Reading a designed minibinder against a YolD-like family protein, one change at a time

The target is a YolD-like family protein from Clostridia, and the sequence used may be one domain of it: MSIQNRAKIFAPCATLKGYEKAIEAKQRIVVDKIELSEETKEFLDMQLNKINNLLLQKKHPIITVVYFQGDNKNIDEKGEYIQFTGMVAKLNVVSRIIQIVEKRIFFDDIYAITGEEIEL
The binder starts as this 69-residue chain: MLERLRRALEEEDISEMIELMIDFASSPEYRGWPPEELREELAKVRNEEAMKSLFKRFLKAVEEKERAQ

Predicted complex (target, then binder):
């Protein structure tokens, strides 16, 4: 599975008909990664810890996450923000990755997490 | 492959079920379920019973394709 096919962002169409298909798959609106305050980072860590505790109890919550996905073609940490909702598959505190269905997301790329089972 | 699938179901291992379905959907080899349909079904799941049910359907589809000889 190509990582490039994991997210879809609504984007303007290309100019030439024959190239729209390839350009659509590779052209996205890109932005800089947002730096989070220490307070926000601490809050996210508390949410991730709660998710981890649920997983240790064999409970797989449904969450919505907003995260940054980098564009390997861009310099200066450009990419896009993606909102995804799904069941948490697993969380690894050592590698600092959370997996939600097919999305494997580094903790450091998370902008926000919501979900009824993780409200503090 | 089939042994891992059956074990995940027997043990009711939700994370393994998800991982196996994602690995299948990432494979260049199609084995009985269109990968994009599988991803759509996974994204719709909202509880563990639905995940187990999806996995049972997935396993059945894989078994039917594997026995074609």
């Amino acid at each position: 599975m190509s990582i490039q096919n994991r997210a879809k962002i609504f984007a303007p169409c290309a100019t030439l008909k024959g190239y729209e298909k390839a350009i659509e798959a590779k052209q996205r609106i890109v932005v800089d990664k947002i730096e989070l305050s220490e307070e926000t980072k601490e809050f996210l860590d508390m949410q991730l810890n709660k998710i981890n505790n649920l997983l240790l109890q064999k409970k797989h919550p449904i969450i919505t996450v907003v995260y940054f996905q980098g564009d390997n073609k861009n310099i200066d940490e450009k990419g896009e923000y993606i909102q995804f909702t799904g069941m948490v598959a697993k969380l690894n505190v050592v590698s600092r990755i959370i997996q939600i269905v097919e999305k494997r997301i580094f903790f450091d790329d998370i902008y926000a997490i919501t979900g009824e089972e993780i409200e503090l | 492959m089939l042994e891992r699938l059956r074990r995940a179901l027997e043990e009711e291992d939700i994370s393994e079920m998800i991982e196996l379905m994602i690995d299948f959907a990432s494979s260049p080899e199609y084995r009985g379920w269109p990968p994009e349909e599988l991803r759509e079904e996974l994204a719709k799941v909202r509880n563990e019973e639905a995940m187990k049910s999806l996995f049972k359907r997935f396993l059945k589809a894989v078994e039917e394709k594997e026995r074609a000889q």
All structures and binding effects here are model predictions, not experimental findings.

Problem: The first variant carries S26E + R39N. Binder S26, in helix 2, has no steady contact with the target. Binder R39, in helix 3, packs against target E102. Is this variant predicted to be a stronger or weaker binder than the starting design?

Solution: Stronger, by prediction, so both mutations carry forward into the working design. N39 still rests on target E102, and E26 touches nothing steadily. Nearby, binder A43 gains contact with target F84, while binder E48 loses a hydrogen bond to the backbone of target H60. These contacts don't show which mutation helps.

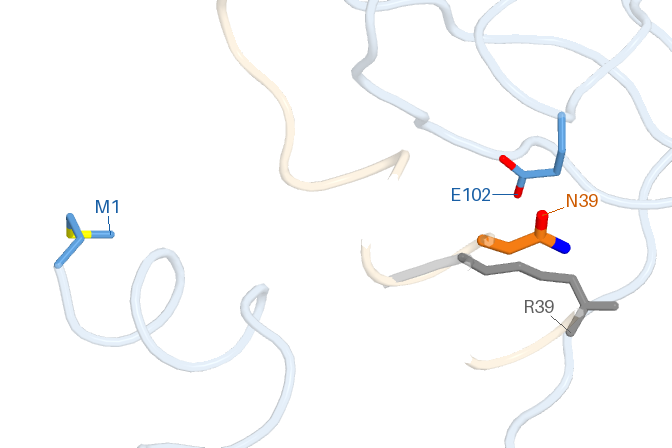
R39N beside target residues M1 and E102, with the old side chain gray, the new one orange and the target's residues blue. In every panel, a dashed line is a polar contact in that particular model; the text counts only contacts that most of the models share.

Problem: Next comes I14A + D23N + L42P + E48R. Binder I14 (helix 2) packs on target H60, and L42 (helix 3) on target V101. D23 (helix 2) grazes target R104, and E48 (helix 4) brushes K58, K59, H60 and M87. Does this set improve predicted binding, or is it a liability?

Solution: It's a large predicted liability, and the working design stays. The model no longer places the binder reliably, so there are no new contacts to read. Proline inside a helix is a likely culprit, though four mutations arrive together.

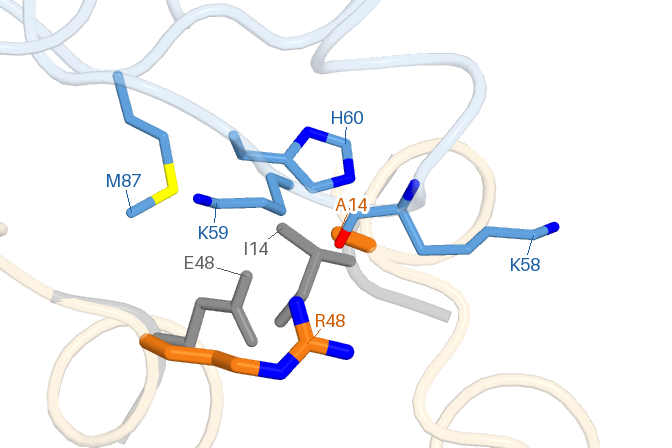
E48R and I14A laid onto the earlier design's pose, near target K58, K59, H60 and M87.

Problem: The next variant is I14P + N39E. Binder I14 packs on target H60, and N39 on target E102. When comparing with the working design, could you tell me if this version has improved predicted binding?

Solution: No, predicted binding declines sharply, and neither mutation is kept. Again the binder has no dependable placement. Proline probably disturbs helix 2, and E39 would put a negative charge near target E102; the two effects can't be separated.

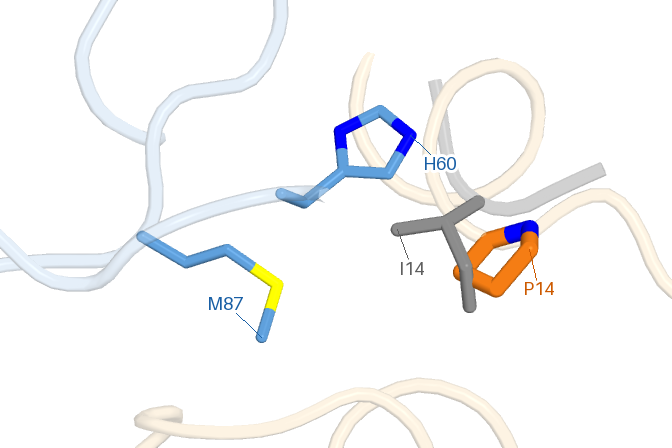
I14P laid onto the earlier design's pose, near target H60 and M87.

Problem: Consider I18Y + N47I. Binder I18, in helix 2, packs on target M87, A89 and V101. Binder N47, in a loop, only grazes target M87. Is this variant a stronger or weaker predicted binder than the working design?

Solution: Much weaker, the model suggests, so the working design is unchanged. No reliable pose remains. Tyrosine is far bulkier than isoleucine and may not fit where I18 sits, but N47I could contribute too.

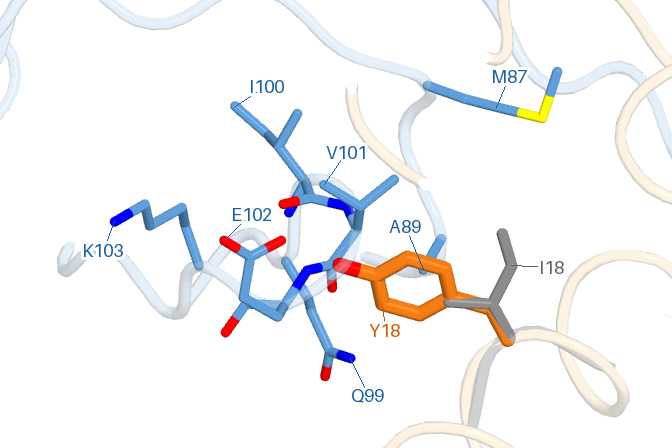
I18Y laid onto the earlier design's pose, near target M87, A89, Q99, I100, V101, E102 and K103.

Problem: Now try L42M + K60A. Binder L42 packs on target V101 from helix 3. Binder K60, in helix 4, has no steady target contact. Do these mutations improve predicted binding, or are they a liability?

Solution: They improve it, by prediction, and both join the working design. M42 keeps the contact with target V101, perhaps because its flexible, greasy side chain adapts well. Elsewhere, binder R46 now packs on target I62, and E48 regains its hydrogen bond to the backbone of H60.

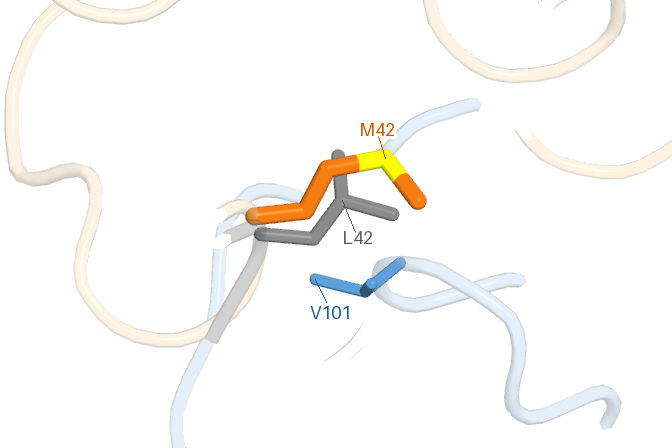
L42M near target V101, with the old binder laid onto the new pose.

Problem: The next variant is E40D + E48A. Binder E40 (helix 3) packs on target R6. E48 (helix 4) packs on target H60 and hydrogen-bonds to its backbone. When comparing with the working design, could you tell me if predicted binding has improved?

Solution: No, it is predicted to be on a par, and the working design stays. D40 forms a salt bridge with target R6, while A48 merely brushes M87 and loses its hydrogen bond. Binder E19 also loses a hydrogen bond to target Q99, and A43 its contact with F84. The gain may roughly offset the losses.

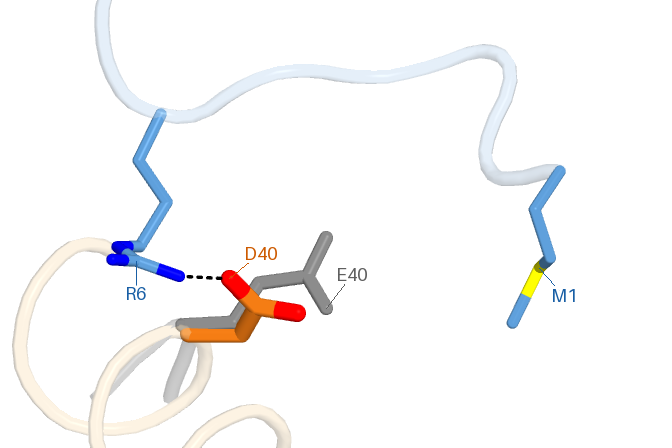
E40D near target M1 and R6.

Problem: Take R46H + E48Y. Binder R46, in the loop before helix 4, packs on target I62. E48 packs on target H60 and hydrogen-bonds to its backbone. Is this variant predicted to be stronger or weaker than the working design?

Solution: Far weaker, by prediction, so neither mutation is kept. H46 only grazes target I62, and Y48 only grazes M87. Both replacements give up contacts, and the bulky tyrosine may fit poorly.

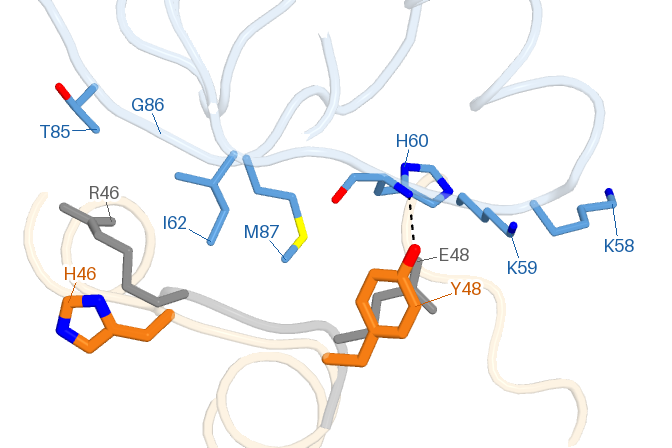
E48Y and R46H near target K58, K59, H60, I62, T85, G86 and M87.

Problem: A milder pair is I14V + E48D. Binder I14 packs on target H60; E48 packs there too and hydrogen-bonds to the H60 backbone. Do these mutations improve predicted binding, or are they a liability?

Solution: They're a predicted liability, and the working design stands. V14 still packs on target H60, but D48 only brushes K58, H60 and M87. Binder S15 gains a hydrogen bond to H60, and I18 packs on M87. Both new side chains are shorter, which may leave them reaching less well.

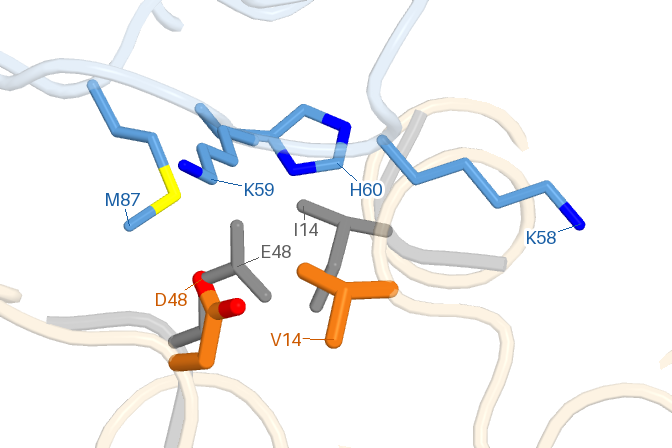
E48D and I14V near target K58, K59, H60 and M87.

Problem: Four mutations come together in S15G + E19L + I22T + N39R. In helix 2, binder S15 hydrogen-bonds to the backbone of target A89, E19 bonds with Q99 and forms a salt bridge with K90, and I22 packs on E102. In helix 3, N39 also packs on E102. When comparing with the working design, could you tell me if predicted binding has improved?

Solution: Yes, the prediction improves, and all four are carried forward. G15 just grazes target H60 and A89, L19 packs on K90, and T22 keeps to E102. R39 touches E102 and R6, and its backbone hydrogen-bonds to R6. Opposite charge at E102 may help, despite the like charge of R6, but the credit can't be divided.

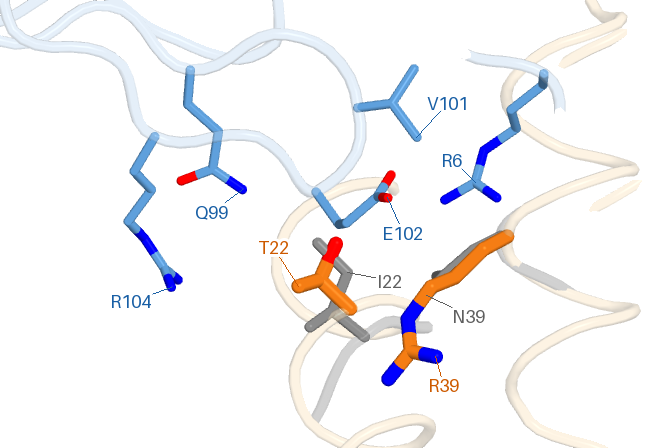
N39R and I22T near target R6, Q99, V101, E102 and R104.

Problem: Next is I18V + L19E. Binder I18 packs on target M87, A89 and V101; its neighbor L19 packs on K90. Is this variant a stronger or weaker predicted binder than the working design?

Solution: Weaker, by prediction, so the working design remains. E19 does form a salt bridge with target K90, but V18 now packs on A89 and Q99 only, and the whole pose shifts. Valine's smaller size may cost packing that the salt bridge doesn't repay.

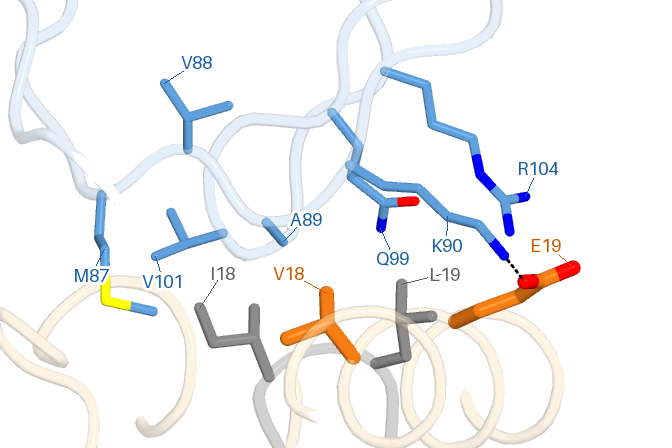
I18V and L19E near target M87, V88, A89, K90, Q99, V101 and R104.

Problem: Consider M42L + N47G. Binder M42, in helix 3, packs on target V101, and loop residue N47 grazes M87. Do these mutations improve predicted binding, or are they a liability?

Solution: They're a large predicted liability, and both are dropped. L42 still packs on target V101, and G47 still grazes M87, now with I62. Binder E40 and A43 lose their packing on R6. Those changes hardly explain so steep a fall; glycine may make the loop too flexible.

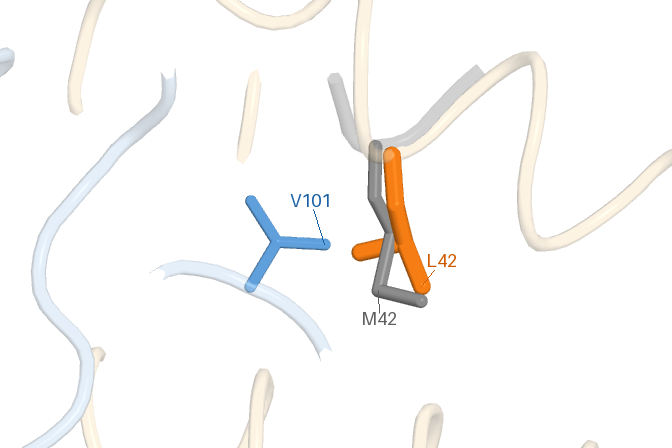
M42L near target V101.

Problem: The same loop changes in N47S + E48L. Binder N47 grazes target M87, while E48 hydrogen-bonds to the backbone of H60. When comparing with the working design, could you tell me if this version has improved predicted binding?

Solution: No, it is predicted to decline greatly, and the working design stays. S47 still grazes target M87. L48 packs on H60 and M87 but cannot replace the lost hydrogen bond, a plausible cost of the swap.

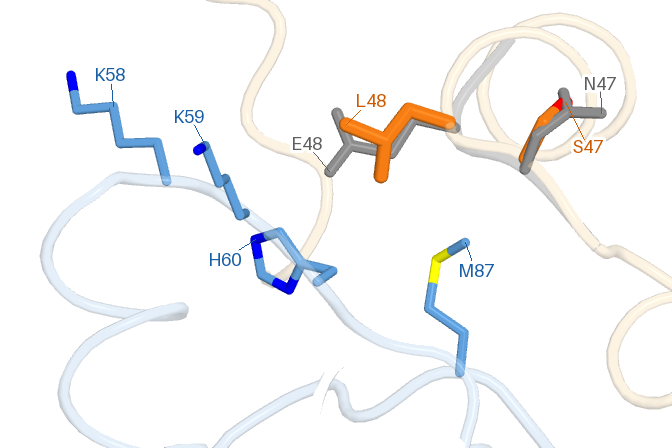
E48L and N47S near target K58, K59, H60 and M87.

Problem: Now try E37D + R46Q. Binder E37, in helix 3, has no steady target contact. Loop residue R46 lightly touches target I62 and T85. Is this variant predicted to be stronger or weaker than the working design?

Solution: Neither; it is predicted to be about on par, and the working design is unchanged. D37 also stays clear of the target, and Q46 brushes only I62. With contacts this light, little seems to be at stake.

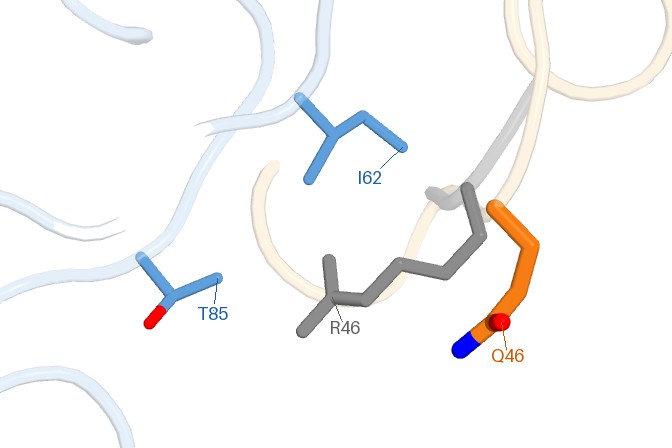
R46Q near target I62 and T85.

Problem: The next variant is E40A + E48L. Binder E40 packs on target R6, and E48 hydrogen-bonds to the backbone of H60. Do these mutations improve predicted binding, or are they a liability?

Solution: They're a severe liability in the model, and neither is kept. A40 and L48 have no steady target contact, and binder A43 also leaves R6. Removing two acidic side chains probably costs polar contacts with the target, though the shares are unknown.

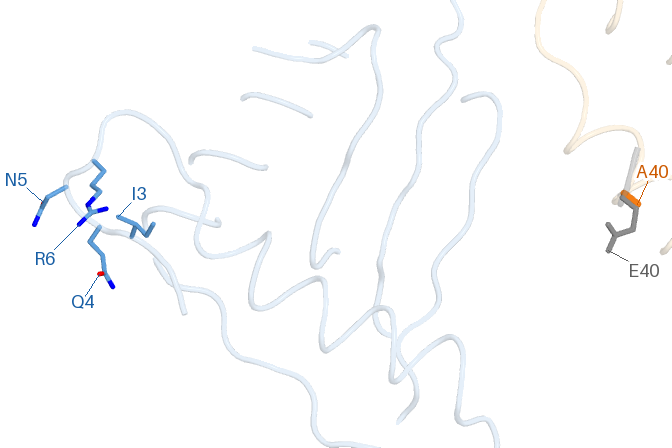
E40A near target I3, Q4, N5 and R6.

Problem: Take E36V + R39K + A43E + E48D. In helix 3, binder E36 brushes target R6, R39 packs on R6 and E102, and A43 packs on R6 and F84. E48 hydrogen-bonds to the H60 backbone. When comparing with the working design, could you tell me if predicted binding has improved?

Solution: No, it is predicted to be on a par, so none of the four is kept. K39 holds on to target E102, and E43 packs on F84 and E102. D48 only grazes H60 and M87, and V36 touches nothing steadily. Binder E26 gains a salt bridge with R104, which may offset the like charges of E43 and E102.

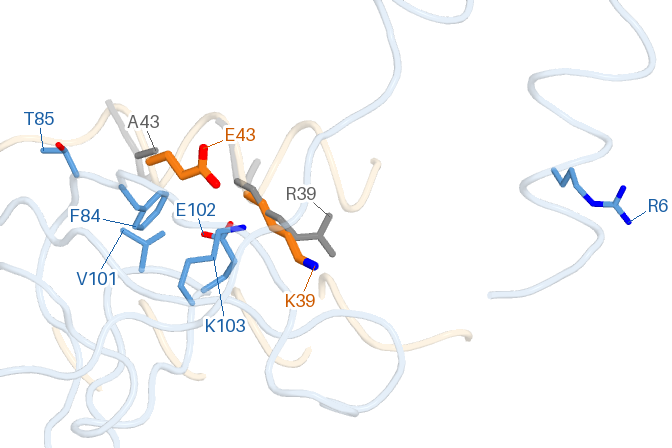
A43E and R39K near target R6, F84, T85, V101, E102 and K103.

Problem: Another set is E36I + E37K + M42T + E48A. Binder E36 brushes target R6, E37 has no steady contact, M42 packs on V101, and E48 hydrogen-bonds to the H60 backbone. Is this variant a stronger or weaker predicted binder than the working design?

Solution: Much weaker, by prediction, and the working design stays. I36 and K37 lack steady contacts, and A48 only grazes target M87. T42 still meets V101, but it is smaller and more polar than methionine, a likely handicap beside a greasy residue.

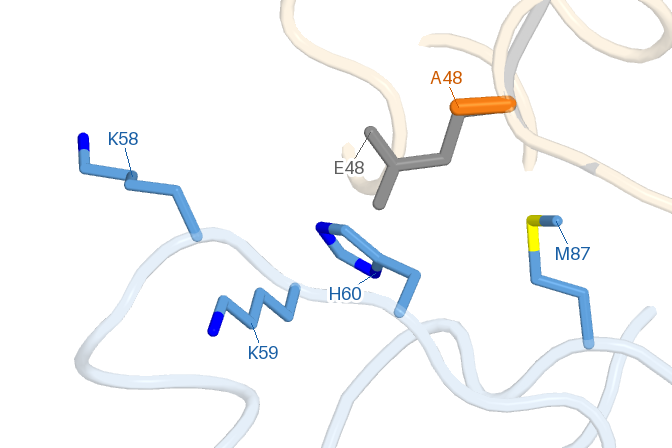
E48A near target K58, K59, H60 and M87.

Problem: Helix 2 changes twice in I14Q + T22Y. Binder I14 packs on target H60, and T22 on E102. Do these mutations improve predicted binding, or are they a liability?

Solution: They're a large predicted liability, and the working design is kept. The model finds no trustworthy pose. Q14 swaps a greasy side chain for a polar one, and Y22 adds much bulk; either could be to blame.

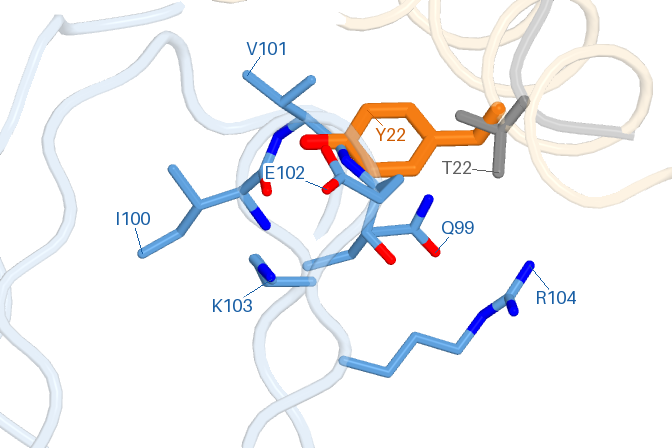
T22Y laid onto the earlier design's pose, near target Q99, I100, V101, E102, K103 and R104.

Problem: Now consider G15A + M42V. Binder G15 lightly touches target H60 and A89, and M42 packs on V101. When comparing with the working design, could you tell me if this version has improved predicted binding?

Solution: No, predicted binding declines, and neither mutation is kept. A15 makes the same light touches, and V42 still meets target V101, joined by binder T22. Binder A43 loses F84. Valine's shorter reach may matter, but the contacts don't settle it.

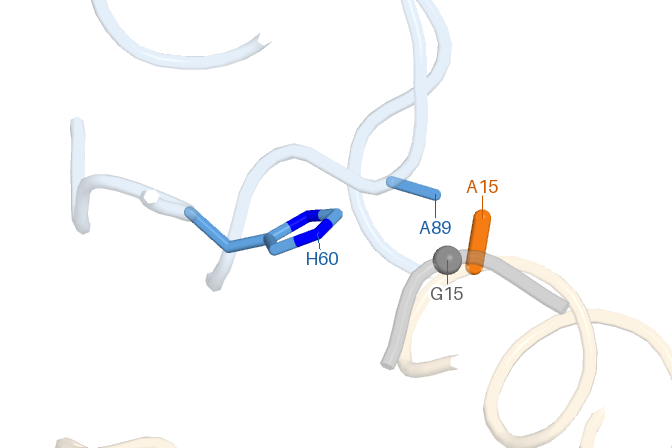
G15A near target H60 and A89.

Problem: The last variant is A25I + A43E. Binder A25, in helix 2, has no steady target contact, while A43, in helix 3, packs on target R6 and F84. Is this variant predicted to be stronger or weaker than the working design?

Solution: Stronger, by prediction, and both mutations are carried forward. I25 still makes no steady contact. E43 packs on target F84 and E102 and forms a salt bridge with K103, which may outweigh the like charge of E102. A25I may also contribute.

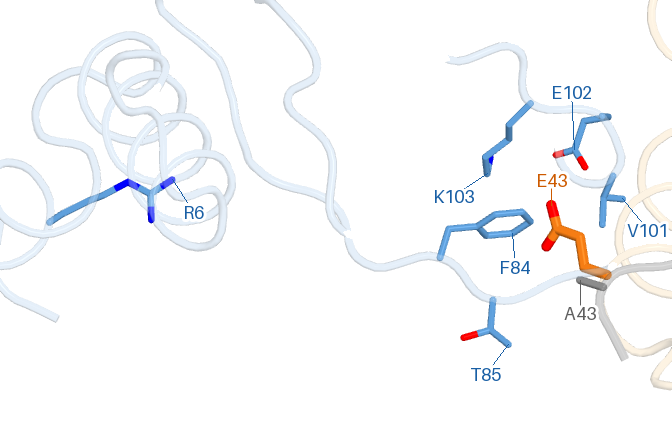
A43E near target R6, F84, T85, V101, E102 and K103.

This last variant is the best design overall, predicted to bind far better than the starting chain: MLERLRRALEEEDIGEMILLMTDFIESPEYRGWPPEELREEMEKVRNEEAMKSLFKRFLAAVEEKERAQ

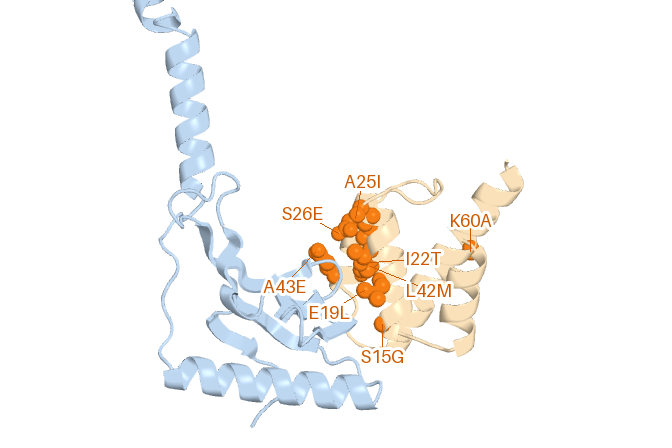
The whole final complex, with the target pale blue, the binder pale orange and the side chains that differ from the start shown as orange spheres.

What does this target want from a binder? The predictions favor a greasy core from helices 2 and 3. I14 sits on target H60, I18 on M87, A89 and V101, and M42 on V101. Every replacement tried at I14 or I18 comes with a predicted loss, as does every replacement of M42, though always alongside other mutations. Medium-sized, flexible or branched greasy side chains look safest there; proline, polar swaps and added bulk look risky.

Around that core, charge should match the target's. In the final model, binder E26 pairs with target R104, E43 with K103, and R39 with E102. Position 39 is not settled, since asparagine and lysine also appear in variants that hold up. At position 19, leucine packing on K90 arrives with a gain, and a return to glutamate coincides with a loss, but neither test isolates it.

Binder E48 is best kept for its hydrogen bond to the H60 backbone. Alanine and aspartate each appear in one variant that holds level and one that falls, while leucine and tyrosine appear only in steep losses. Loop residue N47 is also best left alone: all three replacements accompany large predicted drops, even though it barely meets the target. R46 seems more forgiving, at least toward glutamine.